# Reshaping a nanobody interface with a bacterial peptidase A2 domain-containing protein

Target sequence: MSIEFPLRQKRTPFGLVSDPKIPVTIRLLRGDRRYYFLLDTGADFSLAPRRLAHQVGLDWEQLRASQVIGVEQRGVNARVGRLPIRVGPLDFTVRCFFVDALRTPFILGRADFLDHLILHIDPSARRIILDDIP

Starting nanobody: QVQLQESGGGLVQAGGSLRLSCAASGNISSIVYMGWYRQAPGKERELVAGIFLFGSTKYADSVKGRFTISRDNAKNTVYLQMNSLKPEDTAVYYCAVATYNSAGPPNEPDYWGQGTQVTVSS

Residues are numbered sequentially along each chain, without an antibody numbering scheme. The site on this peptidase A2 domain-containing protein consisted mostly of β-strands. The binder's CDR2 loop lay against target residues Thr25 to Arg27, Pro84 to Arg86, and Asp91, while CDR3 gathered around target Arg82.

All structures were computed, and each reported change in binding reflects how a prediction rated the variant's interface, with nothing measured. The baseline was the best design so far, beginning with the starting nanobody.

## CDR3 around target Arg82

The first candidate carried the swaps S102Y and P105Y. Binder Ser102 had packed against and hydrogen-bonded to target Arg82, which also bonded to the backbone of binder Pro105. The candidate ranked worse. Both tyrosines made backbone bonds to that arginine and Tyr105 reached target Arg95, but binder Gly104 lost its bond to target Arg82 and binder Phe52 left target Asp91. The large rings may have shifted the loop.

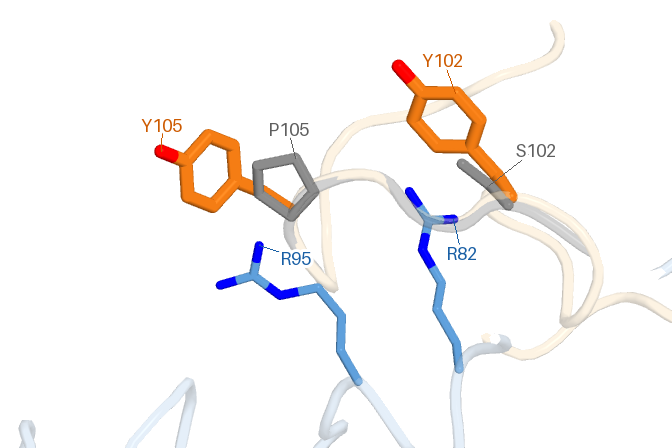
S102Y and P105Y beside target Arg82 and Arg95, with old side chains gray, new ones orange and target residues blue. Only one of the repeated predictions is pictured each time, with dashes for its possible hydrogen bonds; some don't hold up in repeat predictions, and the text doesn't count them.

Next came T99I and Y100Q. Both old residues had bonded to target Arg82 through their backbones, and Tyr100 had rested on target Val56, Leu58 and Pro84. The modelled interface improved, and the pair entered the baseline. Gln100 gave up target Val56 but added a hydrogen bond to the backbone of target Arg82, while binder Ser102 lost its bond to that arginine. An amide suits an exposed strand backbone, although either swap could have supplied the gain.

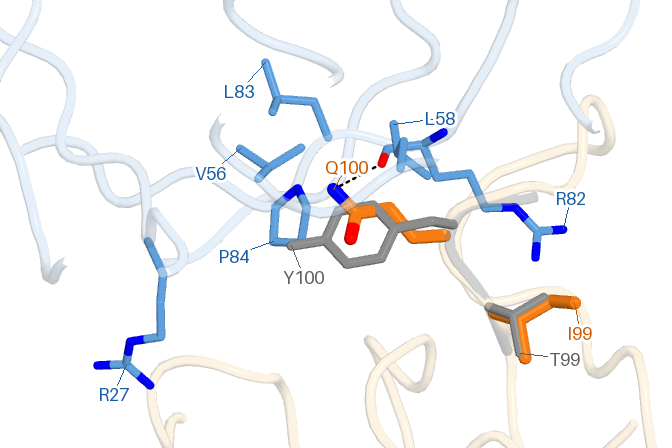
Y100Q and T99I with target Val56, Leu58, Arg82 and Pro84.

## CDR2 and its neighbors on the target strands

F54M was paired with D110Q. Binder Phe54 had nestled among target Thr25 to Arg27, Pro84 to Arg86, and Asp91, and binder Asp110 had formed a salt bridge with target Arg82. The calculation strongly disfavored this candidate. No reliable binding geometry emerged, perhaps because a broad aromatic contact and a charge pair were removed together.

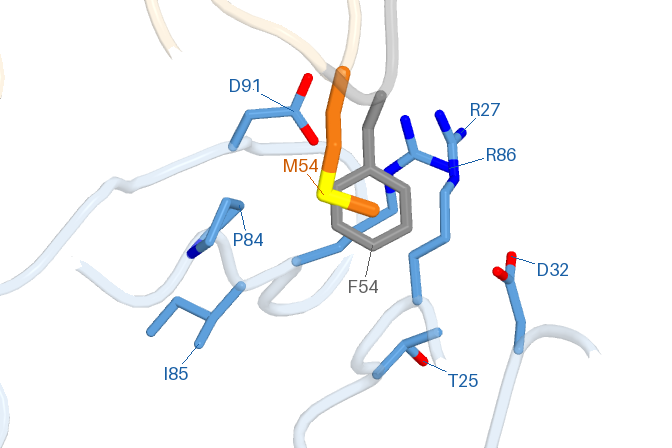
F54M among target Thr25, Arg27, Pro84, Arg86 and Asp91.

Another candidate combined V32M, F54L and N107E. Binder Val32 had touched target Pro84, at the edge of the patch under binder Phe54, while binder Asn107 had only grazed target Arg82 and Thr93. It ranked far worse and could not be placed with confidence. Leucine may be a poor substitute for a flat ring, though the other swaps could have contributed.

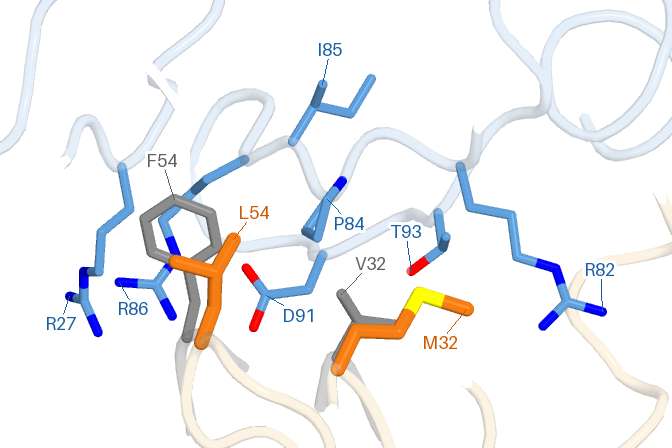
F54L and V32M near target Arg27, Arg82, Pro84 and Arg86.

F52P, G55L and I99T followed. Binder Phe52 had packed against target Asp91, binder Gly55 had skimmed it, and the backbone of binder Ile99 had bonded to target Arg82. A much weaker binder was predicted, with no dependable pose. Threonine had been accommodated at position 99 in the starting design, so distortion of CDR2 by adding proline or removing glycine seems the likelier cause.

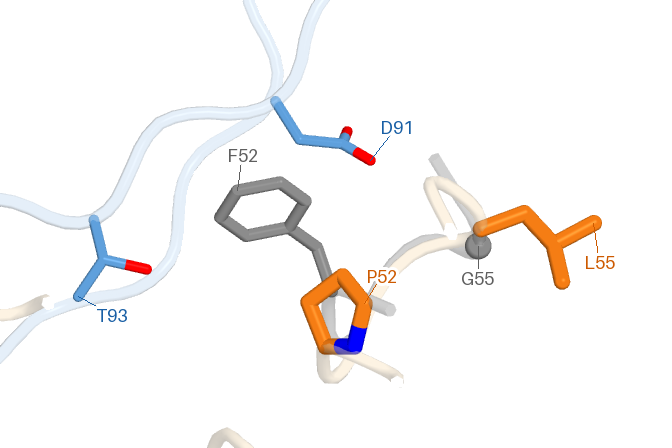
G55L and F52P beside target Asp91 and Thr93.

The swaps F54L, I99Q and Q100R altered the ring on the strand patch and the binder residues Ile99 and Gln100, both bonded to target Arg82. The modelled interface deteriorated sharply, leaving the binder's position uncertain. Loss of the ring or a new positive charge near that arginine could have been responsible.

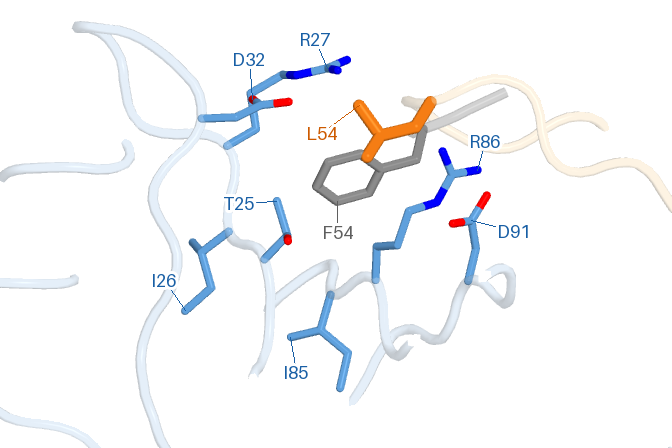
F54L laid onto the earlier design's pose, with target Thr25, Arg27, Ile85, Arg86 and Asp91.

V32I and F52M changed binder residues that had leaned on target Pro84 and Asp91, respectively. This candidate ranked better and became the baseline. Both contacts survived, while Ile32 also reached target Arg82 and Met52 reached target Phe92. An extra methyl group and a flexible nonpolar chain probably filled space more closely, but their contributions were not separated.

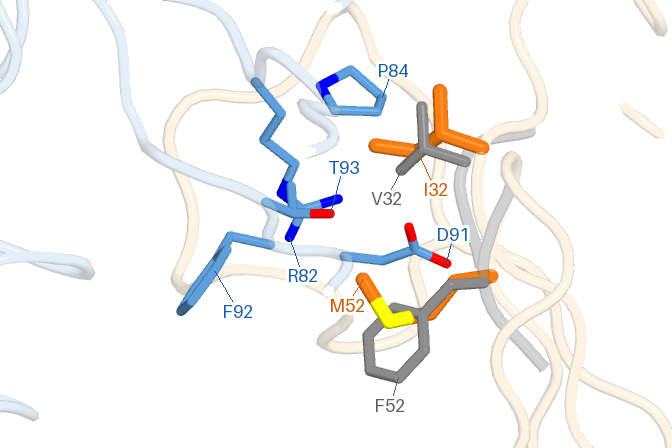
V32I and F52M with target Arg82, Pro84, Asp91 and Phe92.

## The CDR3 tip and both sides of the site

N101S, A103P and N107D were tried together. Binder Asn101 had hydrogen-bonded to target Gln62, binder Ala103 had touched target Arg64 and Val80, and binder Asn107 had lain at the margin of the site. The result ranked far worse. Ser101 lost the bond, Pro103 kept alanine's contacts, Asp107 made no lasting contact, and binder Pro105 gained target Arg95. These changes alone did not identify the cause.

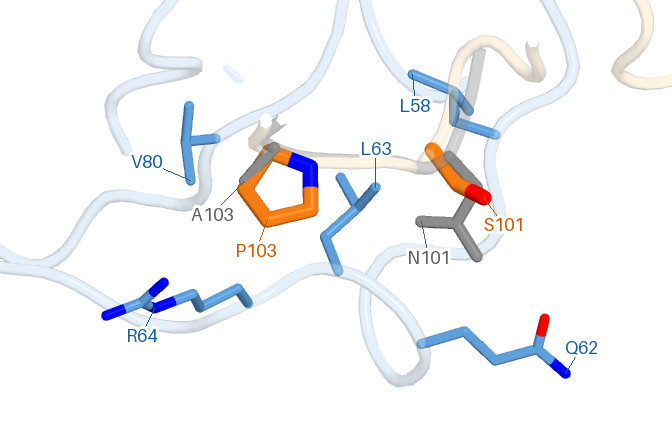
A103P and N101S near target Gln62, Arg64 and Val80.

The next candidate carried L53M, G55K and S102I. The old residues had, respectively, packed against target Arg27 and Pro84, brushed target Asp91, and rested on target Arg82. It was heavily disfavored. Met53 preserved leucine's contacts, Lys55 formed no salt bridge with the aspartate, and Ile102 traded packing for a backbone bond. Such modest changes explain little, though replacing glycine may have strained CDR2.

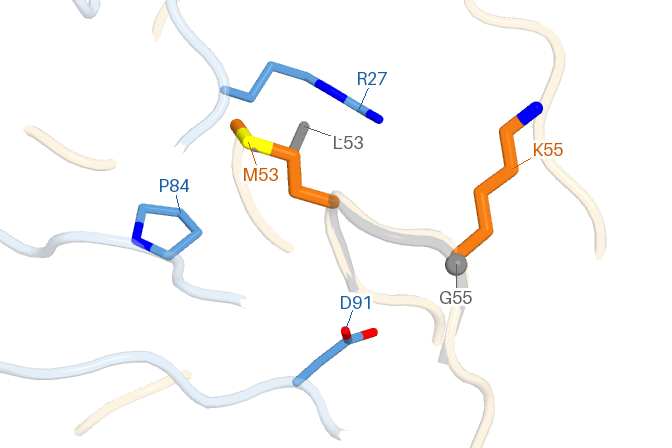
L53M and G55K beside target Arg27, Pro84 and Asp91.

A98R and I99H both lay by target Arg82, which binder Ala98 had scarcely reached and binder Ile99 had held through its backbone. This candidate was expected to be a much weaker binder. Its contacts were essentially unchanged, so repulsion between the new and existing arginines is only a possible explanation.

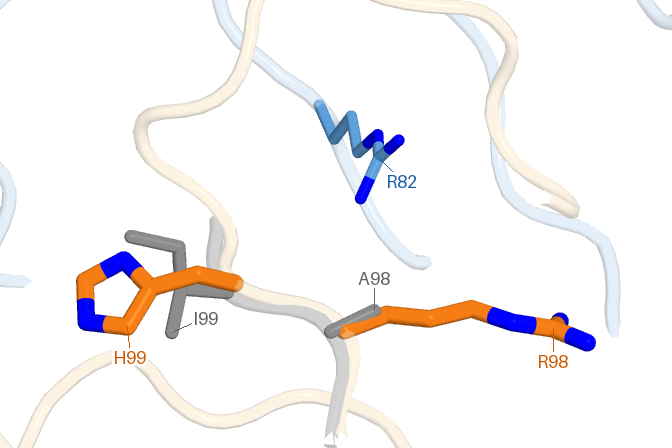
I99H and A98R beside target Arg82.

I99W, S102G and P105I also surrounded target Arg82, where binder Ile99 and Pro105 had supplied backbone bonds and binder Ser102 had supplied packing. The ranking fell steeply. The bonds persisted and binder Pro106 gained target Val94, but Gly102 made only glancing contact. Adding glycine while removing proline may have loosened the loop, and tryptophan may have crowded it.

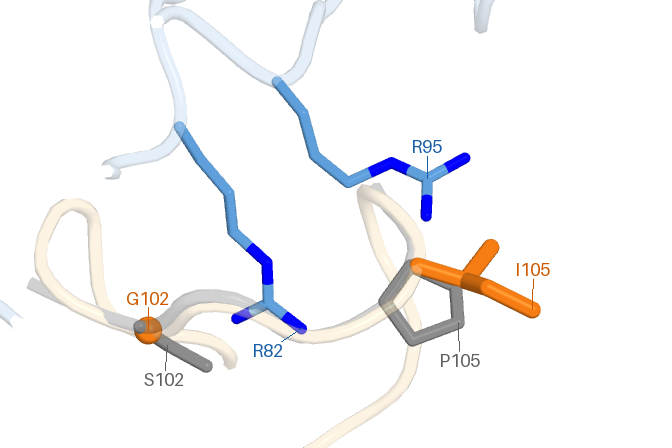
S102G and P105I with target Arg82 and Arg95.

F54L, S102H and P105A changed the ring on the strand patch along with residues that had contacted target Arg82. The candidate ranked far worse. The binder adopted a different pose, with Leu54 against a surface that included target Leu90, Phe92 and Leu117, and neither His102 nor Ala105 held a steady contact. The move suggests that the original fit had been undermined.

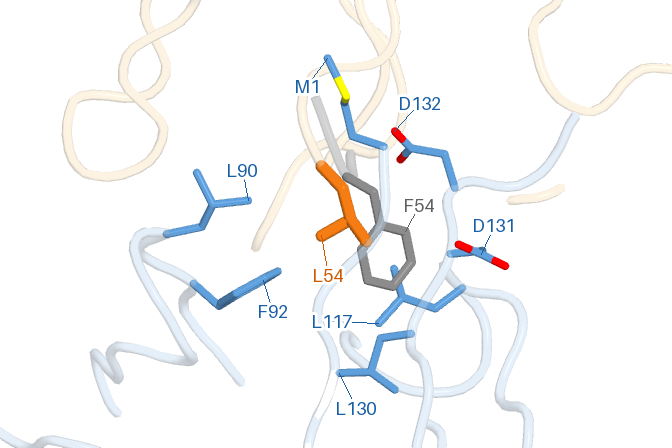
F54L with the old binder laid onto the new pose, near target Leu90, Phe92, Leu117 and Asp132.

N101S and A103P were then tested as a pair, replacing the binder's contacts with target Gln62 and with target Arg64 and Val80. The ranking hardly moved, and the baseline stood. Pro103 retained the packing, while Ser101 lost the hydrogen bond and binder Ser102 slipped off target Arg82. The earlier candidate with this pair differed only by N107D, which implicates that swap in its large decline.

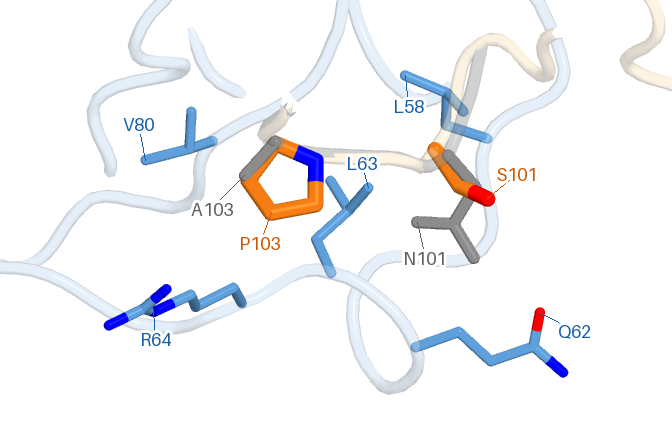
A103P and N101S beside target Leu58, Gln62, Arg64 and Val80.

I28T accompanied A103P in another candidate. Binder Ile28 had no persistent target contact, whereas binder Ala103 had met target Arg64 and Val80. The calculation rated it about level with the baseline, which was retained. Pro103 touched only the arginine, and binder Ser102 lost its packing, suggesting some latitude at the loop tip.

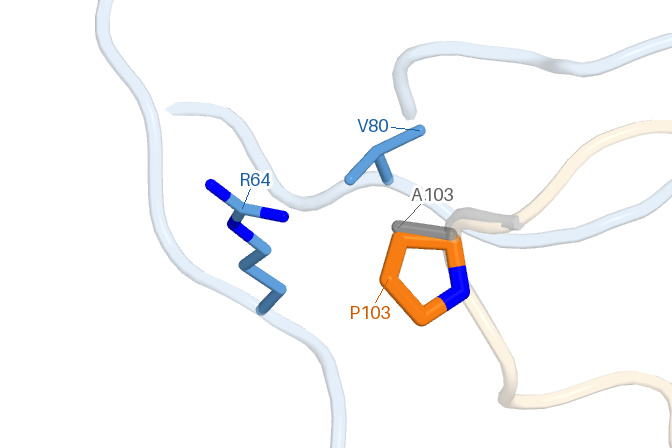
A103P with target Arg64 and Val80.

N101S and G104A replaced the asparagine bonded to target Gln62 and the glycine whose backbone bonded to target Arg82. Predicted binding was much the same, and neither swap was adopted. Ala104 kept the backbone bond, Ser101 made only faint contacts, and binder Pro105 gained target Arg95. The asparagine's bond again appeared dispensable.

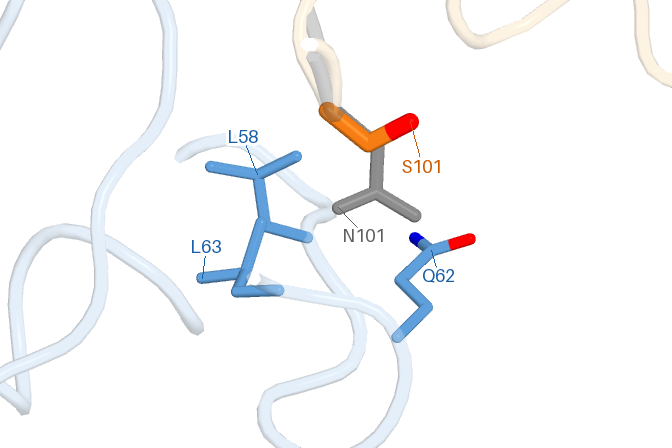
N101S near target Leu58, Gln62 and Leu63.

F54S and G104H changed the ring on the strand patch and that same glycine by target Arg82. The modelled interface deteriorated greatly. His104 kept the backbone bond, but Ser54 offered only a hydrogen bond to target Asp91. Binder Met52 lost target Phe92, and binder Leu53 lost its packing against target Arg27 and Pro84. The ring had probably helped seat its neighbors too.

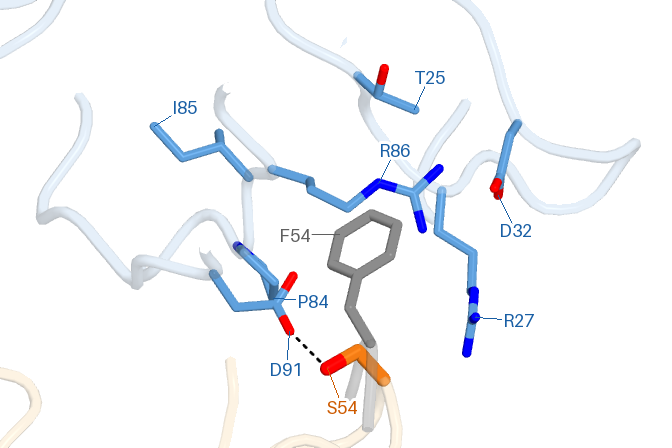
F54S among target Thr25, Arg27, Pro84, Arg86 and Asp91.

## CDR1, the loop tip and the strand patch

M34K was combined with N101S and A103P. Binder Met34 had no regular target contact, while the other positions had engaged target Gln62, Arg64 and Val80. The calculation favored this candidate, and all three swaps entered the baseline. Ser101 and Pro103 behaved as they had in the neutral pair, so the comparison points to M34K. The contacts do not explain the gain: Lys34 stayed off the target, and binder Arg71 came close to the like-charged target Arg27.

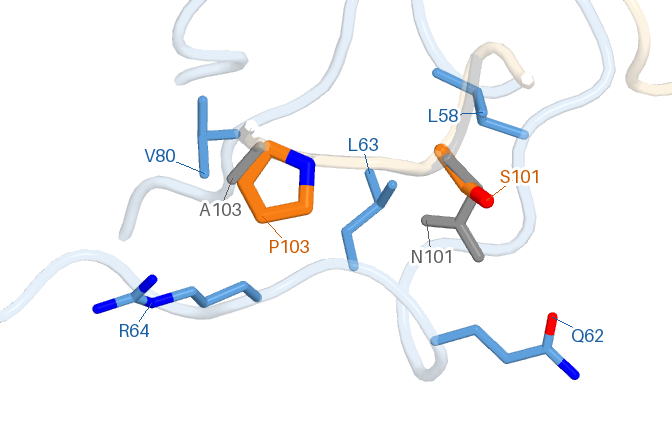
A103P and N101S with target Gln62, Leu63, Arg64 and Val80.

F54Y and I99V altered the ring spanning the strand patch and a residue whose backbone bonded to target Arg82. The candidate ranked worse. Val99 kept its bond, and Tyr54 hydrogen-bonded to the backbones of target Thr25 and Arg27 but packed less widely. Bonds from binder Leu53 to target Arg27 and from binder Asn107 to target Thr93 disappeared. Accommodating the hydroxyl may have displaced the ring, although I99V was not tested alone.

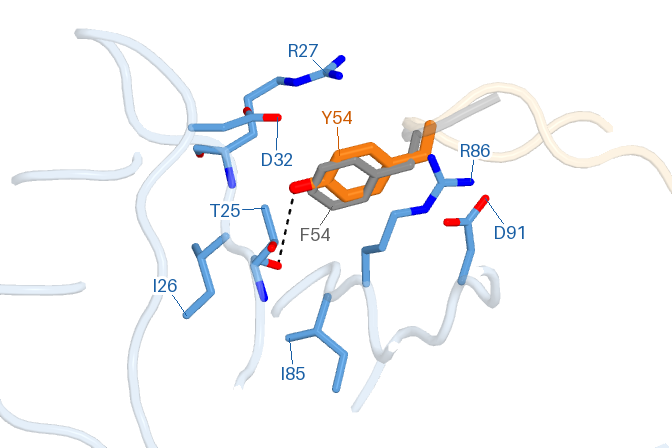
F54Y beside target Thr25, Arg27, Ile85, Arg86 and Asp91.

## The whole interface

The best design carried V32I, M34K, F52M, T99I, Y100Q, N101S and A103P. It ranked far better than the starting nanobody, and its interface was predicted with confidence.

Final nanobody: QVQLQESGGGLVQAGGSLRLSCAASGNISSIIYKGWYRQAPGKERELVAGIMLFGSTKYADSVKGRFTISRDNAKNTVYLQMNSLKPEDTAVYYCAVAIQSSPGPPNEPDYWGQGTQVTVSS

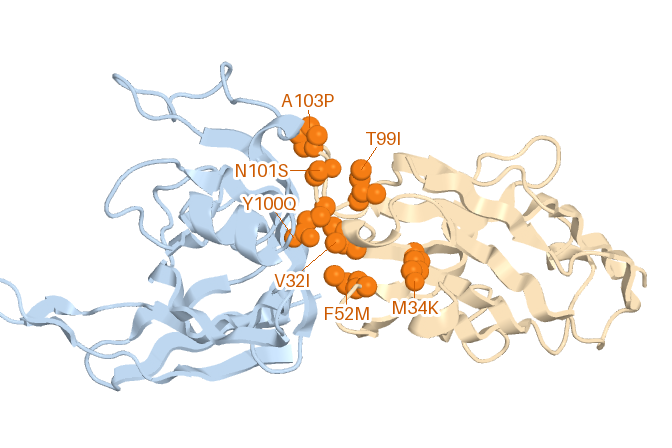
The final complex, with the target pale blue, the binder pale orange and side chains that differ from the start as orange spheres.

The predictions favor phenylalanine at binder position 54, spread across the target strands around Arg27 and Pro84 to Arg86. Every candidate that replaced it ranked lower, although each carried other swaps too. Nearby, the favored binder has nonpolar Ile32, Met52 and Leu53, with Ser56 bonding to target Asp91.

Around target Arg82, the predictions favor a CDR3 that offers backbone hydrogen bonds from positions 99, 100, 104, 105 and 108, together with the Ile99 and Gln100 pair and a salt bridge from Asp110. Binder positions 101, 103 and 104 tolerate small replacements, and lysine at 34 appears to help indirectly. Aspartate at binder position 107 is best avoided. On less direct evidence, so are bulky residues at 102 and 105, added positive charge beside target Arg82, and replacement of binder Gly55.